# Fitting a nanobody to a VOC family protein

This site poses a problem of mixed chemistry. Methionine and aromatic side chains lie among acidic residues on the target's strands and loops, so a binder has to cover greasy surface while accommodating charged groups and exposed backbone.

The target is a VOC family protein from Pseudomonadota, possibly a single domain of it: MTPVNALSHVSVGTNDFPSAKRFYDAVLGALEIRCVMEFDEGAGYGREFPEFWVQLPFDGAAANPGNGVHVCFNALSQAQVNAFHKTAIEMGAEDEGKPGFRTEYTENYYAAFVRDLDGHKIEAMCFVKKG

The starting binder is a nanobody: QVQLQESGGGLVQAGGSLRLSCAASEHIENLLLTGWFRQAPGKEREFVAAINKSSGKTYYADSVKGRFTISRDNAKRTQYLQMSSLKPEDTAVYYCAALVRLPDVGPNGLAFYWGQGTQVTVSS

Predicted starting complex, target first:
Amino acid sequence: MTPVNALSHVSVGTNDFPSAKRFYDAVLGALEIRCVMEFDEGAGYGREFPEFWVQLPFDGAAANPGNGVHVCFNALSQAQVNAFHKTAIEMGAEDEGKPGFRTEYTENYYAAFVRDLDGHKIEAMCFVKKG
Amino acid sequence: QVQLQESGGGLVQAGGSLRLSCAASEHIENLLLTGWFRQAPGKEREFVAAINKSSGKTYYADSVKGRFTISRDNAKRTQYLQMSSLKPEDTAVYYCAALVRLPDVGPNGLAFYWGQGTQVTVSS
């Protein structure tokens, strides 16, 4: 078997798994990214493969965001980026960048940023097709 | 080192049934879930079914619900995928998988162990 994607999965920690599960079900659901499978205090999300995991740290210690770390999800449209941000804010995320073009990155880059309930920085983005 | 070996694949007519098996070569420490993924030519690997080791709760992709059943015999370290009402769209290489906790990697350490795959071909 030859993997197509360079990354297999990414995992972030939470100390309140039920709240994190509700958050990610709704927020990633706006991107058509679903909970593919879960174990007792962890859930894996993807469209076809569980690429993003949220879970209780196995050592029981506090989950912490890493300085300079963020996870970026591919959205299928501007509407999904907008819905990602709106849903996240409604569920208590911290706003880190409203939906909009990021021409300082590149011309077509449309994105939104939040911090989740555990302080993890997450982004949704799409490239807007040129006419 | 844990190795997973699939068996039971083959050629079957549409509407038919197959039972896939997957045996682990030894006990798997920190096992969370076992399951099946599949990959058709030119497509991404996709989730098929999983079973939680401790609770026995099962998960299925929408495309196979009602047609496939996953089960596990813990004593034999073997999991099974009973496939019924097979369609040409089910044609793929089916991979057995085990999701394990890796405490040495860190508090969030996870890994999949993968089998080598078994071909299922459903003719119309």

All structures and verdicts on binding here come from computation, with no experiment behind them. Numbering runs sequentially along each chain and follows no antibody scheme. Each mutant is built from, and compared with, the best design so far, called the working design. Mutations always refer to the binder.

## CDR1 and CDR3 at the aromatic residues

Does L32->D damage the interface?

Prediction: yes, binding likely suffers. In CDR1, L32 rests against F39 on a target strand, whereas the aspartate mutant has no reliable pose. A carboxylate is probably a poor substitute for leucine beside a phenyl ring. L32 stays.

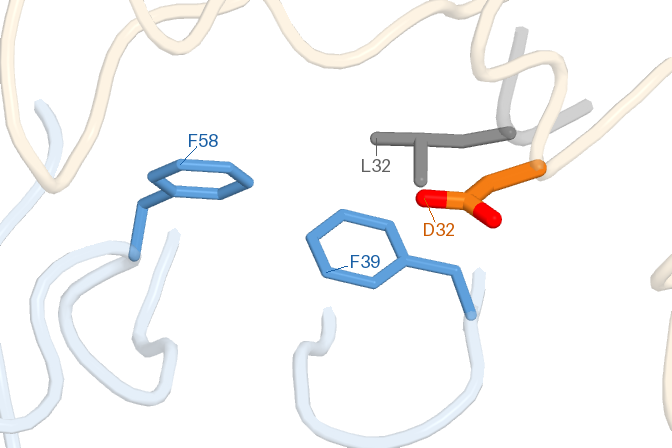
L32->D is shown near target F39 and F58, with the old side chain gray, the new one orange and target residues blue. Each close-up shows one of several predicted models, with close polar atoms joined by dashes; a bond that most other predictions lack is treated as absent in the text.

Is F112->I an improvement on the working design?

Prediction: no, a step backward. F112 in CDR3 lies against the target's loop residues F49 and P50. Isoleucine reaches only F49, and binder L110 also loses target F39. The shorter, branched side chain seems unable to cover the same surface, so F112 is kept.

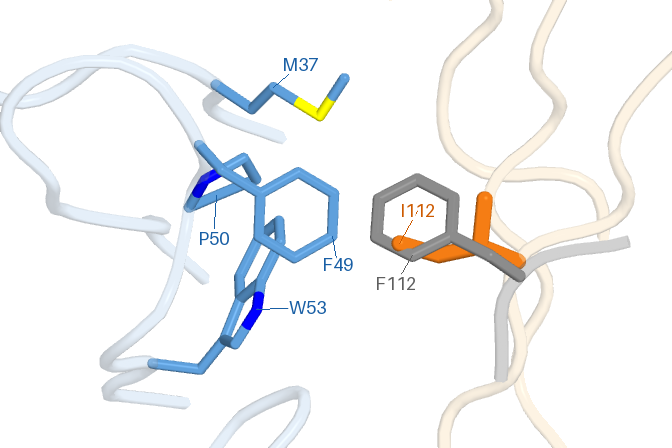
F112->I is shown with target M37, F49, P50 and W53.

Do L32->F and N52->V together favor binding or disfavor it?

Prediction: they strongly disfavor it. Beforehand, L32 meets target F39, and N52 in CDR2 only grazes target E38, F39 and D40. The mutant cannot be placed with confidence. Extra bulk at 32 or lost polarity at 52 could be responsible, and neither mutation is carried forward.

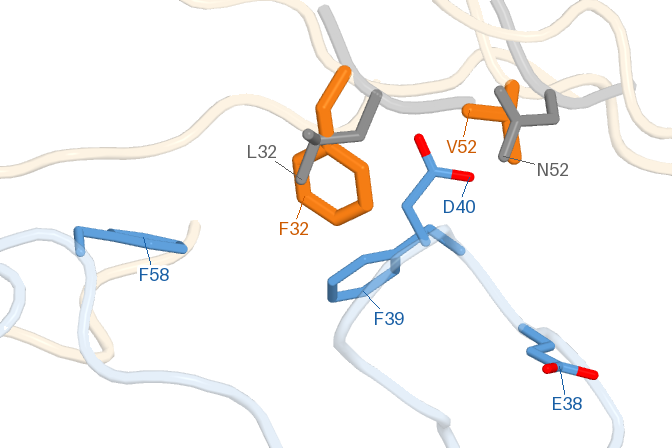
L32->F and N52->V are shown with target E38, F39, D40 and F58.

Will the mutant with L32->P and A50->V bind worse?

Prediction: yes, far worse. The mutations replace the leucine on target F39 and the small CDR2 alanine on target M37, and no dependable pose emerges. Proline restricts the backbone and valine needs more room than alanine, but this pair alone cannot apportion the blame. Both are dropped.

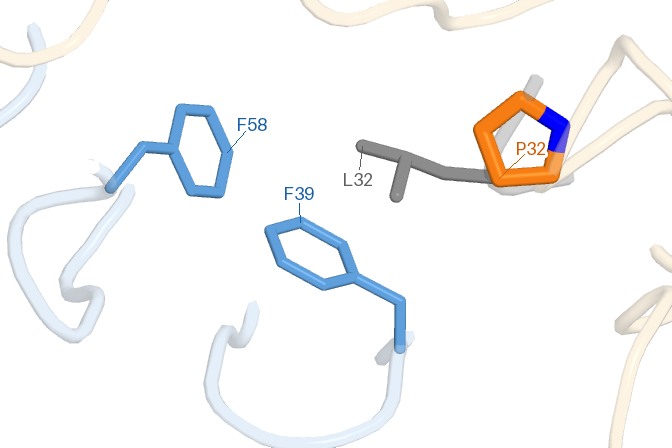
L32->P is shown near target F39 and F58, with the mutant laid onto the earlier design's pose.

Does L32->P harm the interface on its own?

Prediction: yes, binding likely weakens. Proline still touches target F39, so the contacts do not explain the decline, though a stiffer CDR1 might. The double mutant's larger drop suggests that A50->V adds a cost, at least alongside proline. Leucine remains.

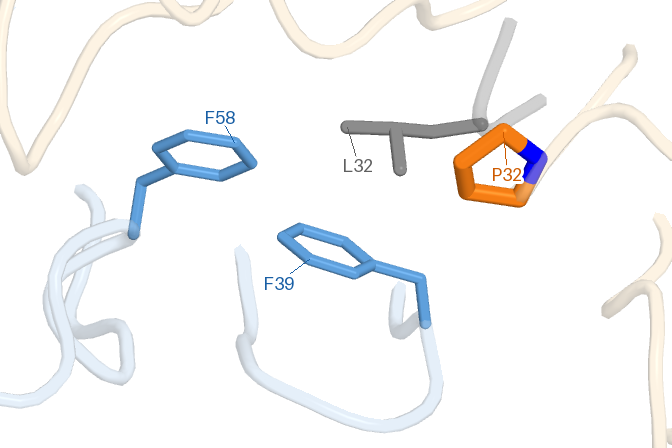
L32->P is shown with target F39 and F58.

## Along the CDR3 loop

Does G109->R improve on the working design?

Prediction: no, it is a large step backward. G109 has no lasting contact with the target, yet with arginine the pose becomes uncertain. Glycine permits backbone angles that other residues resist, so it may shape the loop for binder N108 and L110, which do touch the target. The mutation is discarded.

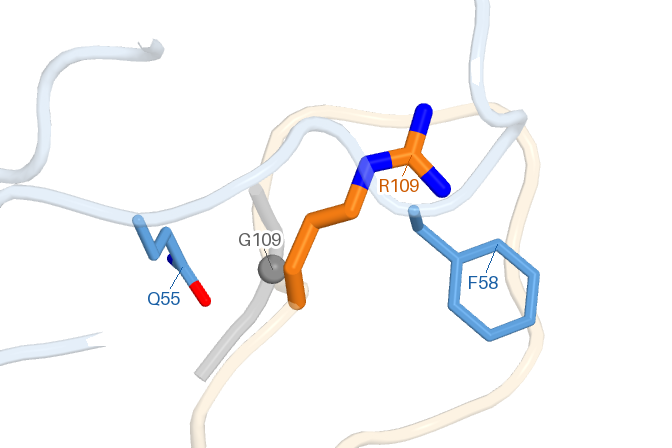
G109->R is shown with target Q55 and F58.

Does G109->D help binding or hinder it?

Prediction: it hinders it. Like glycine, aspartate makes no consistent contact, although binder R101 gains a hydrogen bond to target Q55. Since both charges fare worse here, loop shape or lack of room is a likelier cause than the sign of the charge. G109 stays.

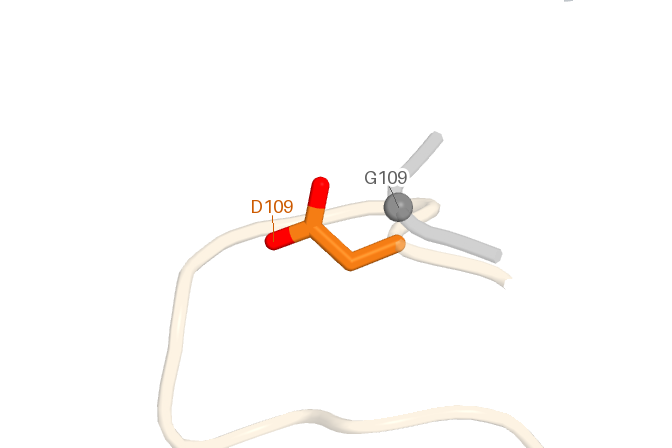
G109->D is shown with no target residue close enough to be drawn.

Is the F112->L mutant going to bind worse?

Prediction: yes, worse. Leucine keeps target F49 but gives up P50, just as isoleucine does. Binder W114 also loses target M1, and relief of a like-charge approach between binder E46 and target E48 evidently does not compensate. Phenylalanine is retained, its broad ring apparently mattering beyond simple hydrophobicity.

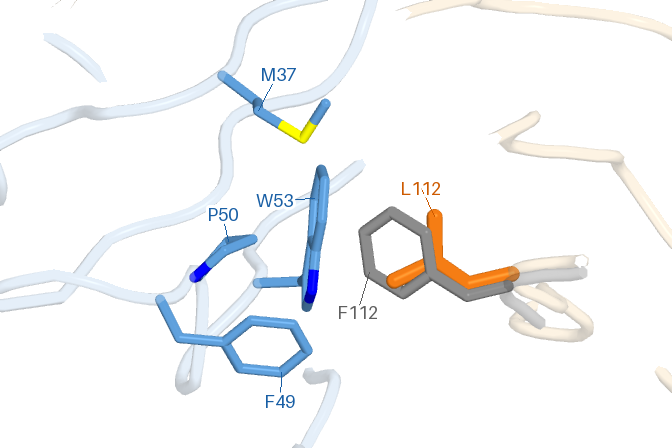
F112->L is shown with target M37, F49, P50 and W53.

Does P107->T damage the interface?

Prediction: no, binding likely holds about level. P107 lies against target P57 and forms a backbone-to-backbone hydrogen bond with target F58. Threonine preserves that bond and trades P57 for target D59. A bond between backbones needs no particular side chain, which may explain the tolerance. With no clear gain, the working design is unchanged.

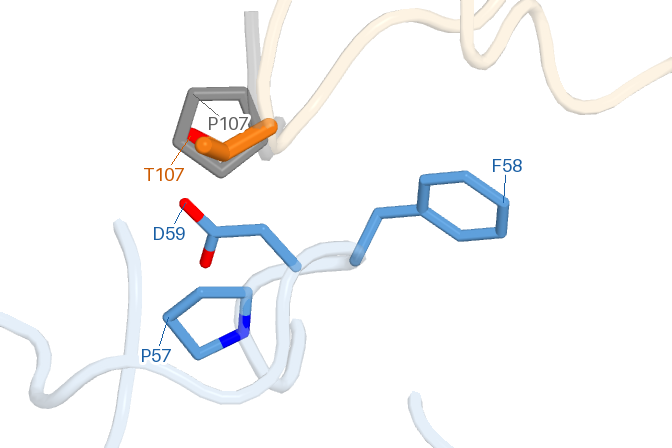
P107->T is shown with target P57, F58 and D59.

## The target's strand and its neighbors

Is L32->H an advance on the working design?

Prediction: no, a setback. Histidine keeps the contact with target F39, but binder L33 loses target E38, and binder E44 comes near the like-charged target E48. Together with aspartate and proline, this suggests that F39 is best served by leucine's flexible, nonpolar shape. L32 is kept.

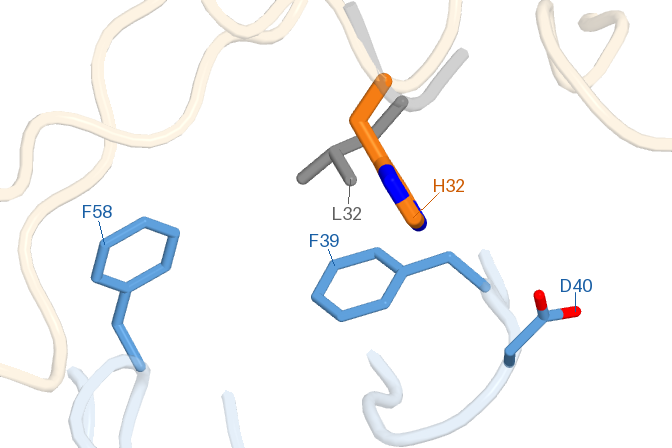
L32->H is shown with target F39, D40 and F58.

Do Y59->L and P107->V favor binding or disfavor it?

Prediction: they disfavor it heavily. Y59 in CDR2 leans on target M37 and E38 and hydrogen-bonds to the E38 backbone, while P107 meets target P57 and F58. The mutant has no trustworthy pose. Because the similarly shaped threonine is tolerated at 107, suspicion falls on losing tyrosine's ring and hydroxyl, though Y59->L is never tested alone. Neither mutation is adopted.

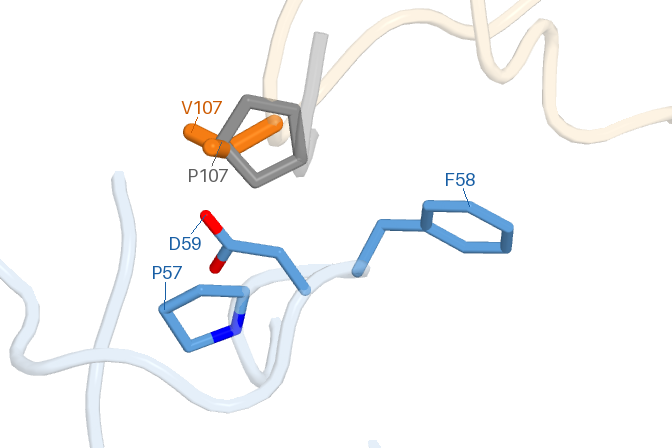
P107->V is shown with target P57, F58 and D59.

Will the L33->S mutant bind worse?

Prediction: no, better. L33 in CDR1 presses on target M37, E38 and F39, whereas serine merely brushes M37 and E38. The surroundings shift too. Binder F37 and F47 leave target M37, and binder Y59 loses its bond to the E38 backbone while picking up target V36. Binder Q39 reaches target M1, and binder K57 approaches the like-charged target K21.

These contacts offer no simple explanation, but removing bulk may let the nanobody settle differently against the strand. S33 enters the working design.

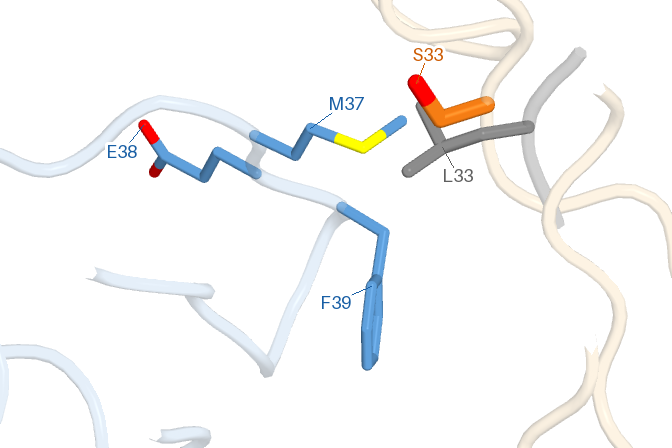
L33->S is shown with target M37, E38 and F39.

Does N52->S hurt the interface?

Prediction: no, it likely benefits binding. In the working design that carries S33, N52 hydrogen-bonds to the backbone of target E38, and serine makes the same connection. The contacts thus leave the gain unexplained, although a shorter side chain might supply the bond with less crowding. S52 is carried forward.

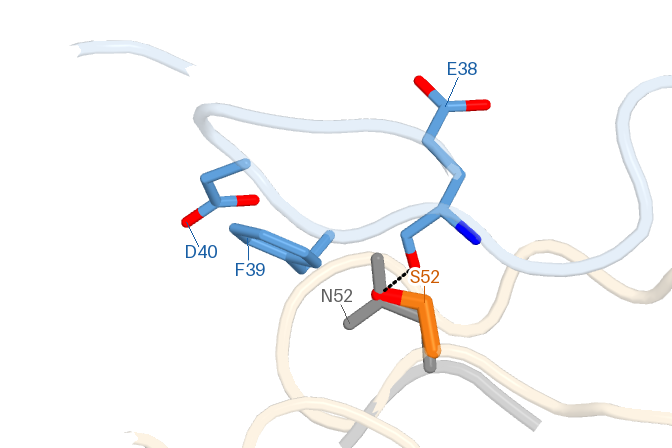
N52->S is shown with target E38, F39 and D40.

## The loops flanking the strands

Do S54->N and P107->S together improve on the working design?

Prediction: yes, an improvement. S54 in CDR2 hydrogen-bonds to target D40, and the longer asparagine keeps that bond while also resting against D40. By now P107 touches target D59 and bonds to the F58 backbone, whereas serine only skims F58. A closer fit at D40 or a more flexible CDR3 could each help, so neither mutation earns separate credit. Both join the working design.

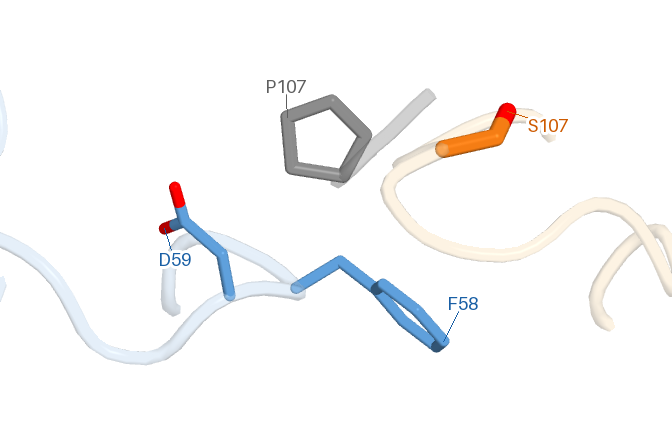
P107->S is shown with target F58 and D59.

## CDR3 at the hydrophobic patch

Do L110->G and F112->W strengthen binding or weaken it?

Prediction: they weaken it greatly. In the working design, L110 covers target F39 and W53, while F112 covers target M37, F49 and P50. No convincing pose is found for the mutant. Glycine may leave a hollow and tryptophan may overfill its space, but the effects cannot be separated. Both mutations are set aside.

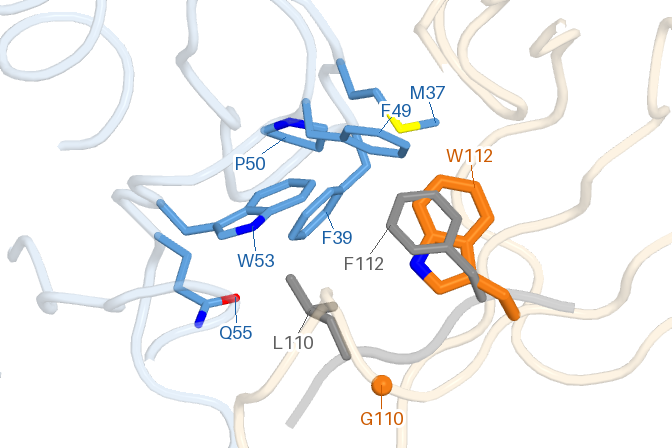
L110->G and F112->W are shown with target M37, F39, F49, P50, W53 and Q55.

Is the L99->Y mutant going to bind worse?

Prediction: yes, much worse. L99 in CDR3 nestles against target M37, F39 and W53. Tyrosine keeps M37 and W53, even adding a hydrogen bond to W53, but loses F39. Binder L110 loses F39 as well, and the backbone of binder N108 no longer bonds to target Q55. The larger ring probably displaces the loop at a cost the new bond cannot repay. L99 stays.

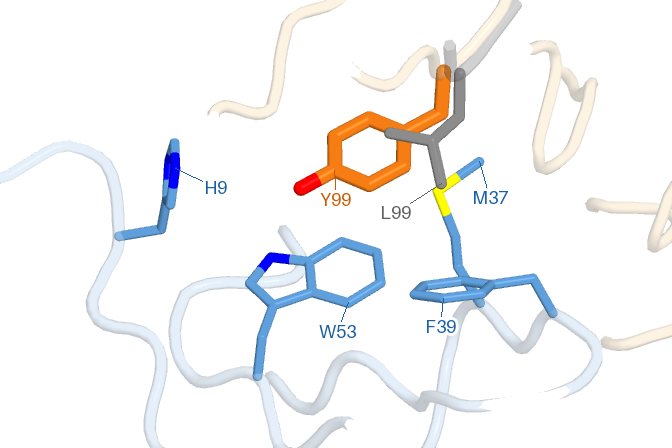
L99->Y is shown with target H9, M37, F39 and W53.

## The resulting design

The best design overall carries L33->S, N52->S, S54->N and P107->S. It is predicted to bind far better than the start, and its interface is modeled with confidence.

Its sequence is: QVQLQESGGGLVQAGGSLRLSCAASEHIENLLSTGWFRQAPGKEREFVAAISKNSGKTYYADSVKGRFTISRDNAKRTQYLQMSSLKPEDTAVYYCAALVRLPDVGSNGLAFYWGQGTQVTVSS

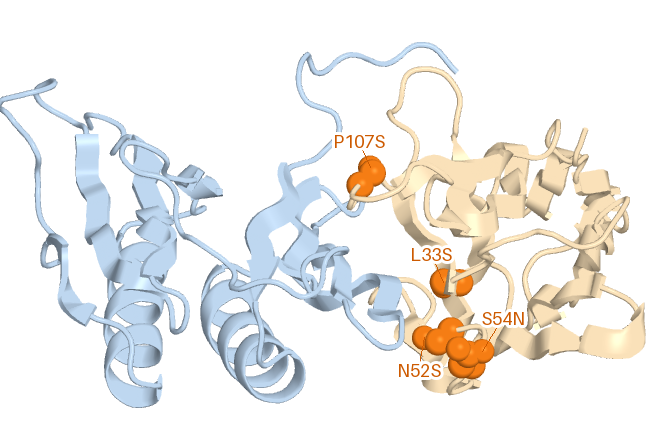
The whole final complex is shown with the target pale blue, the binder pale orange and the side chains that differ from the start as orange spheres.

## What this target wants

The predictions favor closely fitted nonpolar side chains over the target's hydrophobic patch. Binder L32 meets target F39, L99 and L110 share F39 and W53, and F112 spans M37, F49 and P50. Binder A50 also touches M37. The framework residues F37, F47 and W114 extend the cover over target V36, F49 and P50, although they are never mutated here.

Along the target's acidic stretch, the predictions favor polar partners. Binder S52 bonds to the E38 backbone and N54 to D40, while Y59 hydrogen-bonds to E38 and K57 forms a salt bridge with it. In CDR3, R101 and N108 engage target Q55 and F58. A small serine is preferred to leucine at binder position 33, and position 107 appears fairly tolerant.

The computed results argue against aspartate, histidine or proline at binder position 32, aliphatic substitutes for F112, tyrosine at 99 and charged replacements for G109. An added hydrogen bond is not expected to pay when it disturbs the fit around it.